A nanobody against a bacterial 3-ketoacyl-ACP reductase

The target is a 3-ketoacyl-ACP reductase from bacteria, and the binder is a 117-residue nanobody.

Target sequence: MGDNYFKNKKVVIIGASGNLGQAYTQAFFQAGAHLFLLGRNMNKLAAFSEDIASNIPICSIDITNETSIKVAVSEVQKWSDNIDIVINATGFDVRKSLLSHSEEEINQTMTINLIGAILVSKHFLPLLKNQKGATIVHSGGFADGRLAFPYYSVDVASRAGLFSFIESMNRELKQEKKKMHLTYFCPNAADTPSEKPYHPVWREMGISISSTNQVIQALLKGIKSRKRVILMGQGTKIFTTLNLLSPAIADYLLLRRYGRILKKYFG

Starting binder: QLQLVESGGGLVQAGGSMRLSCAASGFIDGYWMGWHRQAPGKQRELVAKIRAGFIKYDDSVKGRFTISRDNTKNTVYLQMNSLKVEDTAVYYCAAAGYLNLKRFDYWGQGTQVTVSS

The predicted pose of the binder on its target:
């Protein structure tokens, strides 16, 4: 990164010890940002912080627990009360038929992907600079509710809910004359260890696997451009438009192309 | 302001053991917590430090001293075994906060450890 846009920006990264969270952390650090790292595993955070440059602030957070979020916000405030960017890299993905889901899996999916993201937004917004370009970025899944695959029903519900929350909040912030915004980021299938078992599925579906660097570049470019929705694929936009205009045609095309493949791996 | 209070010092015979405790007045989970010591006529030196599970020791105490923490009590411990006369010093608990993690900005009052031959 030769760009100075992120230099001296204050960036909080939630889920920083995860595969993409670590990659985001390294990219923002190399771009000259000042970082505060949050996650559930303090030992991984401390070790990872030392590997990068040492002296990067860390604190635990469990986004399923509002008290934990409040404590993390209070600790970040000791570092800065004027944050440029918050990255929420947390997520929970379970792909199977509805009838195979346990109640526990359903609750966990909704709590992590939707409720936790809402609570993070609620408690971190007061720390965010009232400035154009300041944002909280939430990670959507591969299927973001506008590309509603069979066998993704619970996951898609949580991600579509998050998308709608972000749209409503951005209108609310505008009405309140606030300059910051919330961002929905939908990365493509990424070349990460957690996605590697699904690479045969993506290859059989004809879906391109993005490198970690491509995911990072899309995120950084989208933040710099002040995008509210960052998508890494033109097919998503085209399909969601088709689905709005003719659900019956969308059903046919999606199921003819992907139905057997998705049933084979997730059915 | 974070306050640190040491306890557990005293007189011990060479070869013996002693455990120091440092009670913090607030949340310390993300801080570097450390023990320093200052022998008569010498500069204060780092003995051990800990952040989460990441631990560093001075070479002179490796294998003899163990630093640990109890996050539920906001307390840091220094277990000192196989004590030598040269371990005699005032031992200070210290903390480095988020503004400069390389610099210990919070200090306790110190506790005397005396190792007799």
């Amino acid at each position: 990164m030769g760009d100075n846009y992120f230099k001296n920006k204050k960036v909080v990264i939630i889920g920083a010890s995860g595969n993409l969270g670590q990659a985001y952390t390294q990219a923002f650090f190399q771009a000259g940002a000042h970082l505060f790292l949050l996650g559930r595993n303090m030992n991984k955070l401390a070790a990872f912080s030392e590997d990068i440059a040492s002296n990067i602030p860390i604190c635990s957070i469990d986004i399923t627990n509002e008290t934990s979020i409040k404590v993390a916000v209070s600790e970040v405030q000791k570092w800065s009360d004027n944050i440029d960017i918050v990255i929420n890299a947390t997520g929970f993905d379970v792909r199977k038929s509805l009838l195979s889901h346990s109640e526990e899996e359903i609750n966990q999916t909704m709590t992590i992907n939707l409720i936790g993201a809402i609570l993070v937004s609620k408690h971190f917004l007061p720390l965010l600079k009232n400035q154009k370009g300041a944002t909280i970025v939430h990670s959507g899944g591969f299927a973001d509710g506008r590309l509603a695959f069979p066998y993704y029903s619970v996951d898609v519900a949580s991600r579509a809910g998050l998308f709608s929350f972000i749209e409503s909040m951005n209108r609310e912030l505008k009405q309140e004359k606030k300059k910051m915004h919330l961002t929905y980021f939908c990365p493509n299938a990424a070349d990460t260890p957690s996605e590697k078992p699904y690479h045969p599925v993506w290859r059989e579906m004809g879906i391109s696997i993005s490198s970690t660097n491509q995911v990072i570049q899309a995120l950084l470019k989208g933040i710099k451009s002040r995008k509210r929705v960052i998508l890494m694929g033109q097919g998503t936009k085209i399909f969601t438009t088709l689905n709005l205009l003719s659900p019956a045609i969308a059903d046919y095309l999606l199921l003819r192309r992907y139905g057997r493949i998705l049933k084979k791996y997730f059915g | 302001q974070l306050q640190l209070v040491e306890s557990g010092g005293g007189l011990v015979q060479a070869g013996g053991s002693m455990r120091l405790s440092c009670a913090a007045s607030g949340f310390i989970d993300g801080y570097w917590m450390g023990w320093h010591r200052q022998a008569p006529g010498k500069q204060r030196e780092l003995v051990a430090k800990i952040r989460a599970g990441f631990i560093k020791y001075d070479d002179s105490v490796k294998g003899r001293f163990t630093i640990s923490r109890d996050n539920t009590k906001n307390t840091v411990y220094l277990q000192m075994n196989s004590l030598k006369v040269e371990d005699t010093a005032v031992y200070y608990c210290a903390a480095a906060g988020y503004l400069n993690l390389k610099r210990f900005d919070y200090w306790g009052q110190g506790t005397q450890v005396t190792v007799s031959s």

The target's site spans two helical stretches, Met42 to Glu50 and Glu75 to Trp79, the strand residues Phe36 and Ile58, and a loop from Ser54 to Pro57. Numbering is sequential along each chain, without an antibody scheme. None of these binders has been made or assayed, so every structure and outcome is computed. Each mutant is built on and compared with the template, the best design so far.

Mutant 1. Problem: Binder Asp29, in CDR1, grazes target Met42. Could swapping Asp29 to Val give a tighter hold? Solution: No, the predicted hold is far looser. No reliable pose emerges, so contacts cannot explain why.

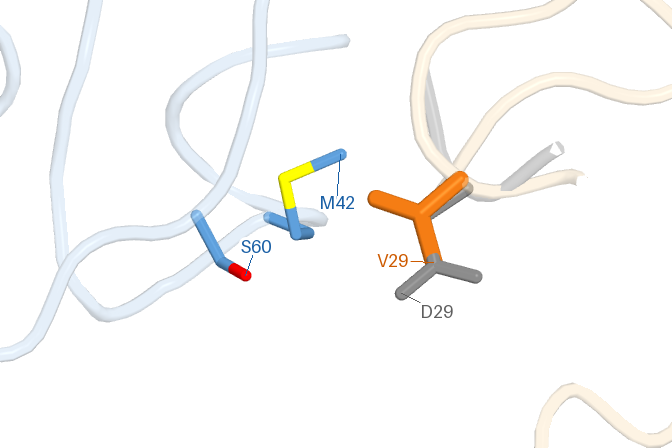
Asp29 to Val, overlaid on the template's pose near target Met42 and Ser60, with the old side chain gray, the new orange and the target blue. Each close-up shows one of several predicted models, with close polar atoms joined by dashes; some don't hold up in repeat predictions, and the text doesn't count them.

Mutant 2. Problem: Binder Leu99, in CDR3, brushes target Lys78 and Trp79. Is binding tighter, looser or the same with Leu99 to Lys? Solution: Tighter, by prediction, and this becomes the template. Lysine touches the same pair just as lightly, leaving the gain unexplained.

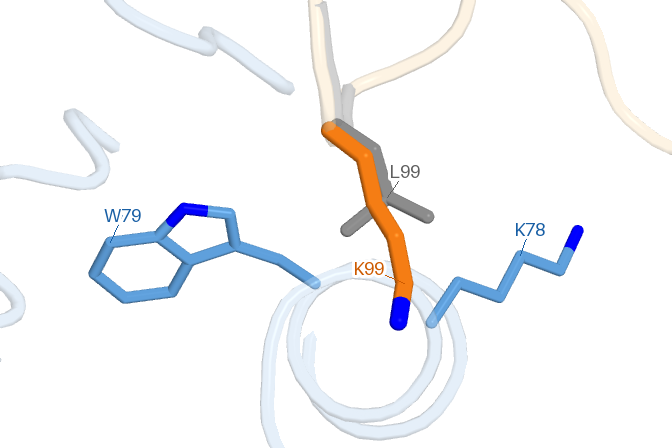
Leu99 to Lys, beside target Lys78 and Trp79.

Mutant 3. Problem: Binder Phe54, in CDR2, rests against target Ala46, Ala47 and Glu50. True or false: with Phe54 to Leu, binding falls below the template's. Solution: False; predicted binding improves, and the swap is kept. Leucine lies against Ala46 and Glu50, although binder Arg51 loses its hydrogen bond to target Ser49. A smaller hydrophobic group may fit this helix face better.

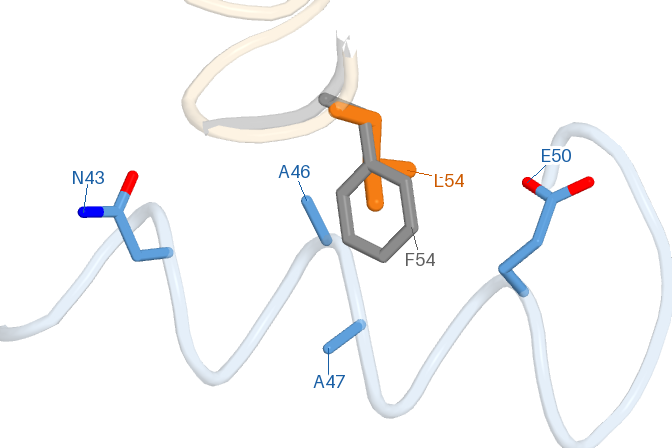
Phe54 to Leu, beside target Ala46, Ala47 and Glu50.

Mutant 4. Problem: Binder Ile28, in CDR1, has no steady partner, while Leu101, in CDR3, covers target Asn55, Ile56 and Pro57. What is the effect of Ile28 to Thr with Leu101 to Ser? Solution: Favourable: modelled binding improves, and both swaps join the template. Thr28 meets target Glu75, while Ser101 only skims Ser54 and Asn55. Hydrogen bonds form from the binder's Gly26 backbone and Tyr31 to target Lys78 and Glu75, respectively. Binder Trp32 replaces Lys102 against target Asn55, and binder Phe27 leaves target Val71 and Glu75. CDR1 seems to settle better on the helix, but neither swap can be credited alone.

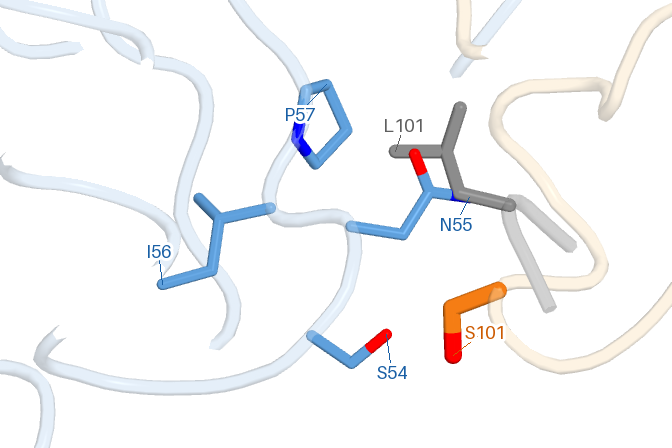
Leu101 to Ser, beside the target loop from Ser54 to Pro57.

Mutant 5. Problem: Binder Gly26 bonds through its backbone to target Lys78. Tyr98, in CDR3, nestles among target Phe36, Pro57, Lys78, Trp79 and Glu75, hydrogen bonding to the last. Does Gly26 to Lys with Tyr98 to Arg reduce binding? Solution: Yes, predicted binding drops sharply. No dependable pose remains, perhaps because two attachment points change at once.

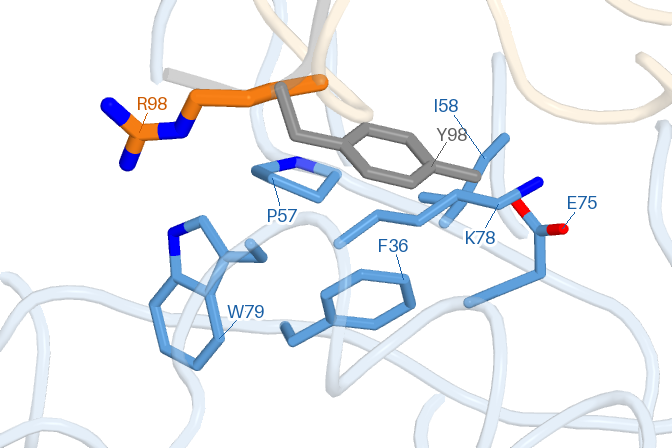
Tyr98 to Arg, overlaid on the template's pose near target Phe36, Glu75 and Trp79.

Mutant 6. Problem: Could Tyr98 to Arg alone, in that same niche, tighten the hold? Solution: No, the computed hold is looser. Arginine keeps target Phe36, Lys78 and Trp79, forms a salt bridge with Glu75 and bonds to the Ile58 backbone, but loses Pro57, and contacts shift elsewhere. The new polar links apparently cannot replace the ring's fit. This milder loss suggests that Lys26 adds to the harm in mutant 5.

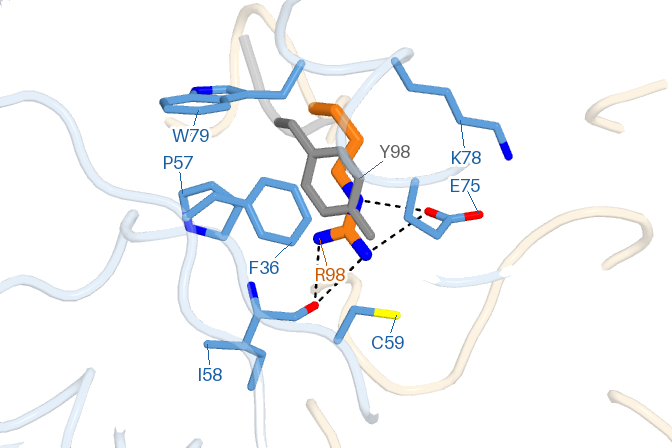
Tyr98 to Arg, among target Phe36, Pro57, Ile58, Glu75 and Trp79.

Mutant 7. Problem: Binder Lys99 now leans on target Trp79. What is the verdict on returning Lys99 to Leu: tighter, looser or the same? Solution: About the same, as modelled, so lysine stays. Leucine also reaches Trp79, suggesting that either side chain's hydrocarbon serves in this template.

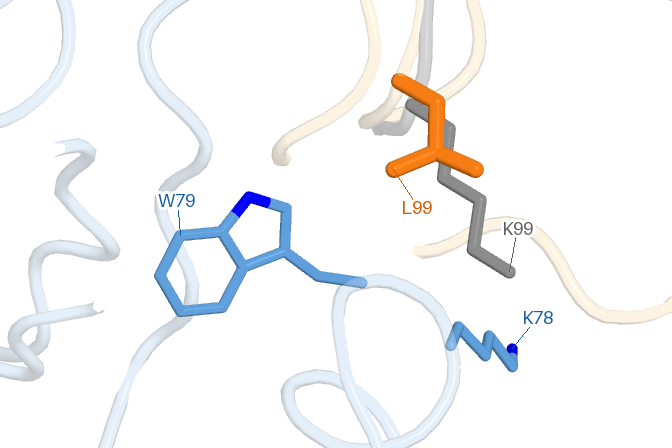
Lys99 to Leu, beside target Lys78 and Trp79.

Mutant 8. Problem: Binder Asn100, in CDR3, scarcely reaches target Asn55. True or false: with Asn100 to Tyr, the binder no longer matches the template. Solution: False; it is predicted to bind about as well, and the template stands. Tyrosine meets target Phe29, Ile56 and Pro57 and bonds to the Leu35 backbone. Binder Lys99 trades target Trp79 for a backbone hydrogen bond to Asn55. Extra contacts need not bring a net gain.

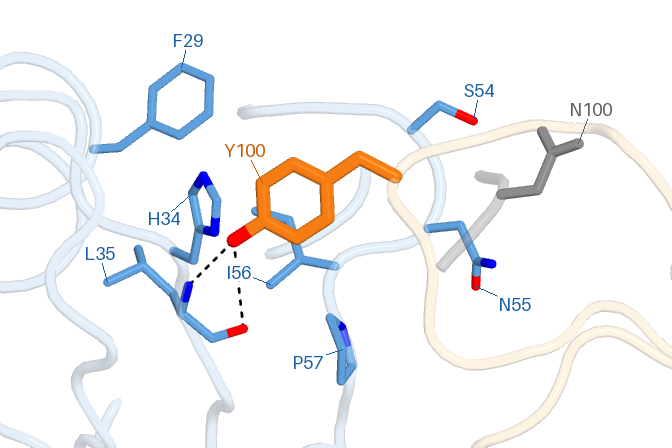
Asn100 to Tyr, with the template overlaid on the new pose, near target Phe29, Leu35, Ile56 and Pro57.

Mutant 9. Problem: Binder Asp29 now sits against target Met42. How would you characterise Asp29 to Tyr? Solution: Unfavourable: predicted binding suffers. Tyrosine also touches Met42, so the contacts offer no clear reason.

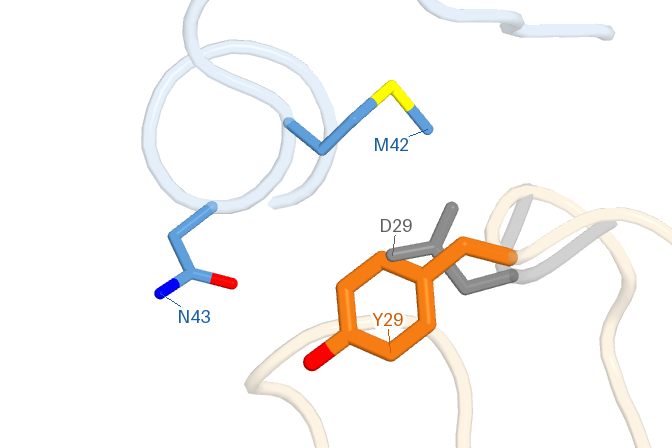
Asp29 to Tyr, beside target Met42 and Asn43.

Mutant 10. Problem: Binder Asp29 touches target Met42, and binder Ser101 skims target Ser54 and Asn55. Does Asp29 to Val with Ser101 to Thr reduce binding? Solution: Yes, it reduces computed binding. Val29 keeps Met42, Thr101 has no lasting contact, and binder Trp32 leaves Asn55. Mutant 1 makes valine a suspect, but threonine may contribute.

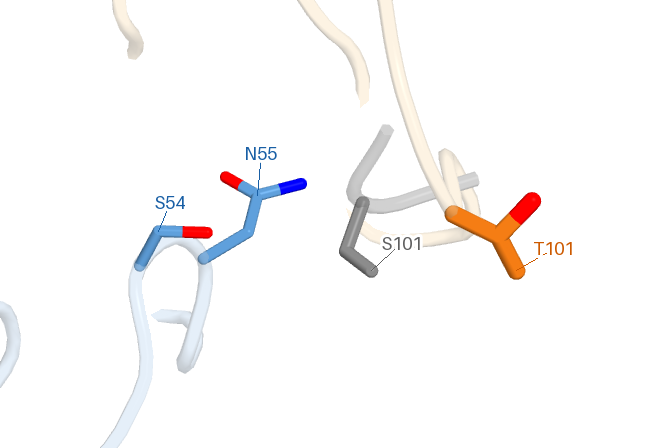
Ser101 to Thr, beside target Ser54 and Asn55.

Mutant 11. Problem: Binder Gly30, in CDR1, lightly touches target Met42 and Ile58. Could Gly30 to Ser give a tighter hold? Solution: No, a much looser hold is expected. Serine bonds to the Ile58 backbone, but binder Gly26, Thr28 and Asp29 lose their respective links to target Lys78, Glu75 and Met42. Even a small side chain seems to displace the loop.

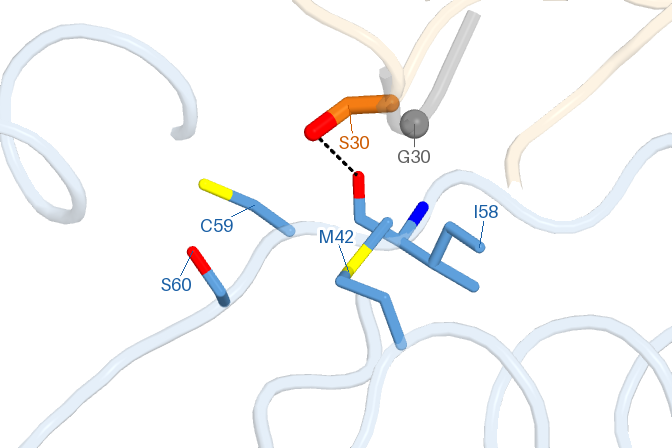
Gly30 to Ser, near target Met42 and Ile58.

Mutant 12. Problem: Binder Tyr31, in CDR1, hydrogen bonds to target Glu75. Is binding tighter, looser or the same with Tyr31 to Thr? Solution: Far looser, by prediction. Threonine finds no steady partner, probably being too short to reach Glu75, and binder Lys99 leaves target Trp79.

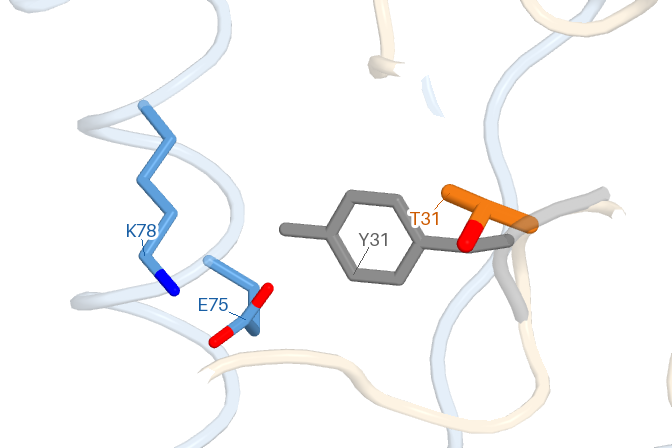
Tyr31 to Thr, near target Glu75 and Lys78.

Mutant 13. Problem: Binder Gly30 grazes target Met42 and Ile58, and Ala96, in CDR3, grazes target Asn55. True or false: Gly30 to Leu with Ala96 to Tyr binds less well than the template. Solution: True, predicted binding is far weaker, with no trustworthy pose. Crowding is plausible, especially given mutant 11, though the swaps are not separated.

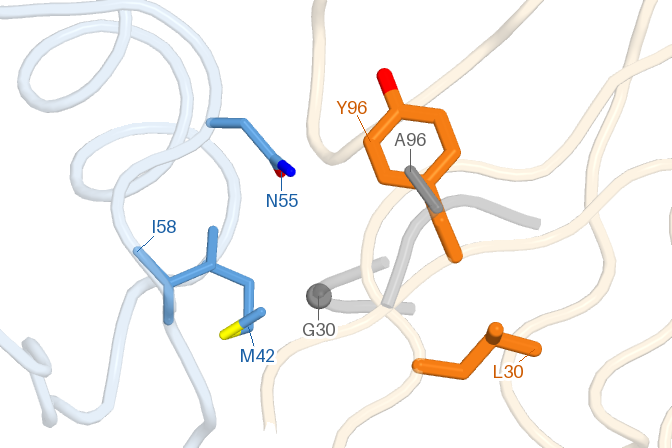
Gly30 to Leu and Ala96 to Tyr, overlaid on the template's pose near target Met42, Asn55 and Ile58.

Mutant 14. Problem: Binder Gly97, in CDR3, just reaches target Asn55. What is the effect of Gly97 to Lys? Solution: Strongly unfavourable: modelled binding suffers badly. Lysine makes no stable contact, and binder Leu54 leaves target Ala47. These small changes hardly explain the loss; the loop's shape may depend on glycine.

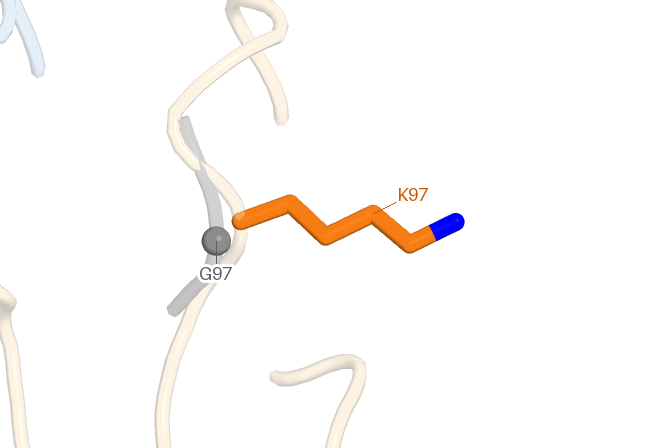
Gly97 to Lys, with no target residue near enough to draw.

The best design is mutant 4, predicted to bind far better than the start. It carries Ile28 to Thr, Phe54 to Leu, Leu99 to Lys and Leu101 to Ser.

Final binder: QLQLVESGGGLVQAGGSMRLSCAASGFTDGYWMGWHRQAPGKQRELVAKIRAGLIKYDDSVKGRFTISRDNTKNTVYLQMNSLKVEDTAVYYCAAAGYKNSKRFDYWGQGTQVTVSS

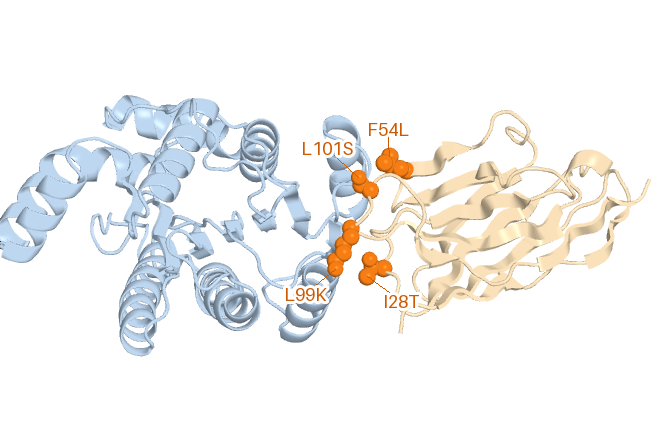
The final complex, with the target pale blue, the binder pale orange and side chains differing from the start as orange spheres.

What, then, does this target want? The predictions favour tyrosines at binder positions 31 and 98, both bonding to target Glu75, with the latter's ring among Phe36, Pro57, Lys78 and Trp79. They prefer leucine to phenylalanine at binder position 54, and support Thr28 and Ser101 as a pair. Binder Gly26, Trp32, Ala52, Gly53 and Arg51, again bonded to target Ser49, also line the modelled interface, though none is varied alone.

Binder position 99 accepts lysine or leucine in the final setting, and position 100 asparagine or tyrosine. The predictions favour keeping Asp29 and the glycines at 30 and 97, and argue against adding bulk at those glycines, shortening Tyr31 or trading Tyr98's ring for a salt bridge.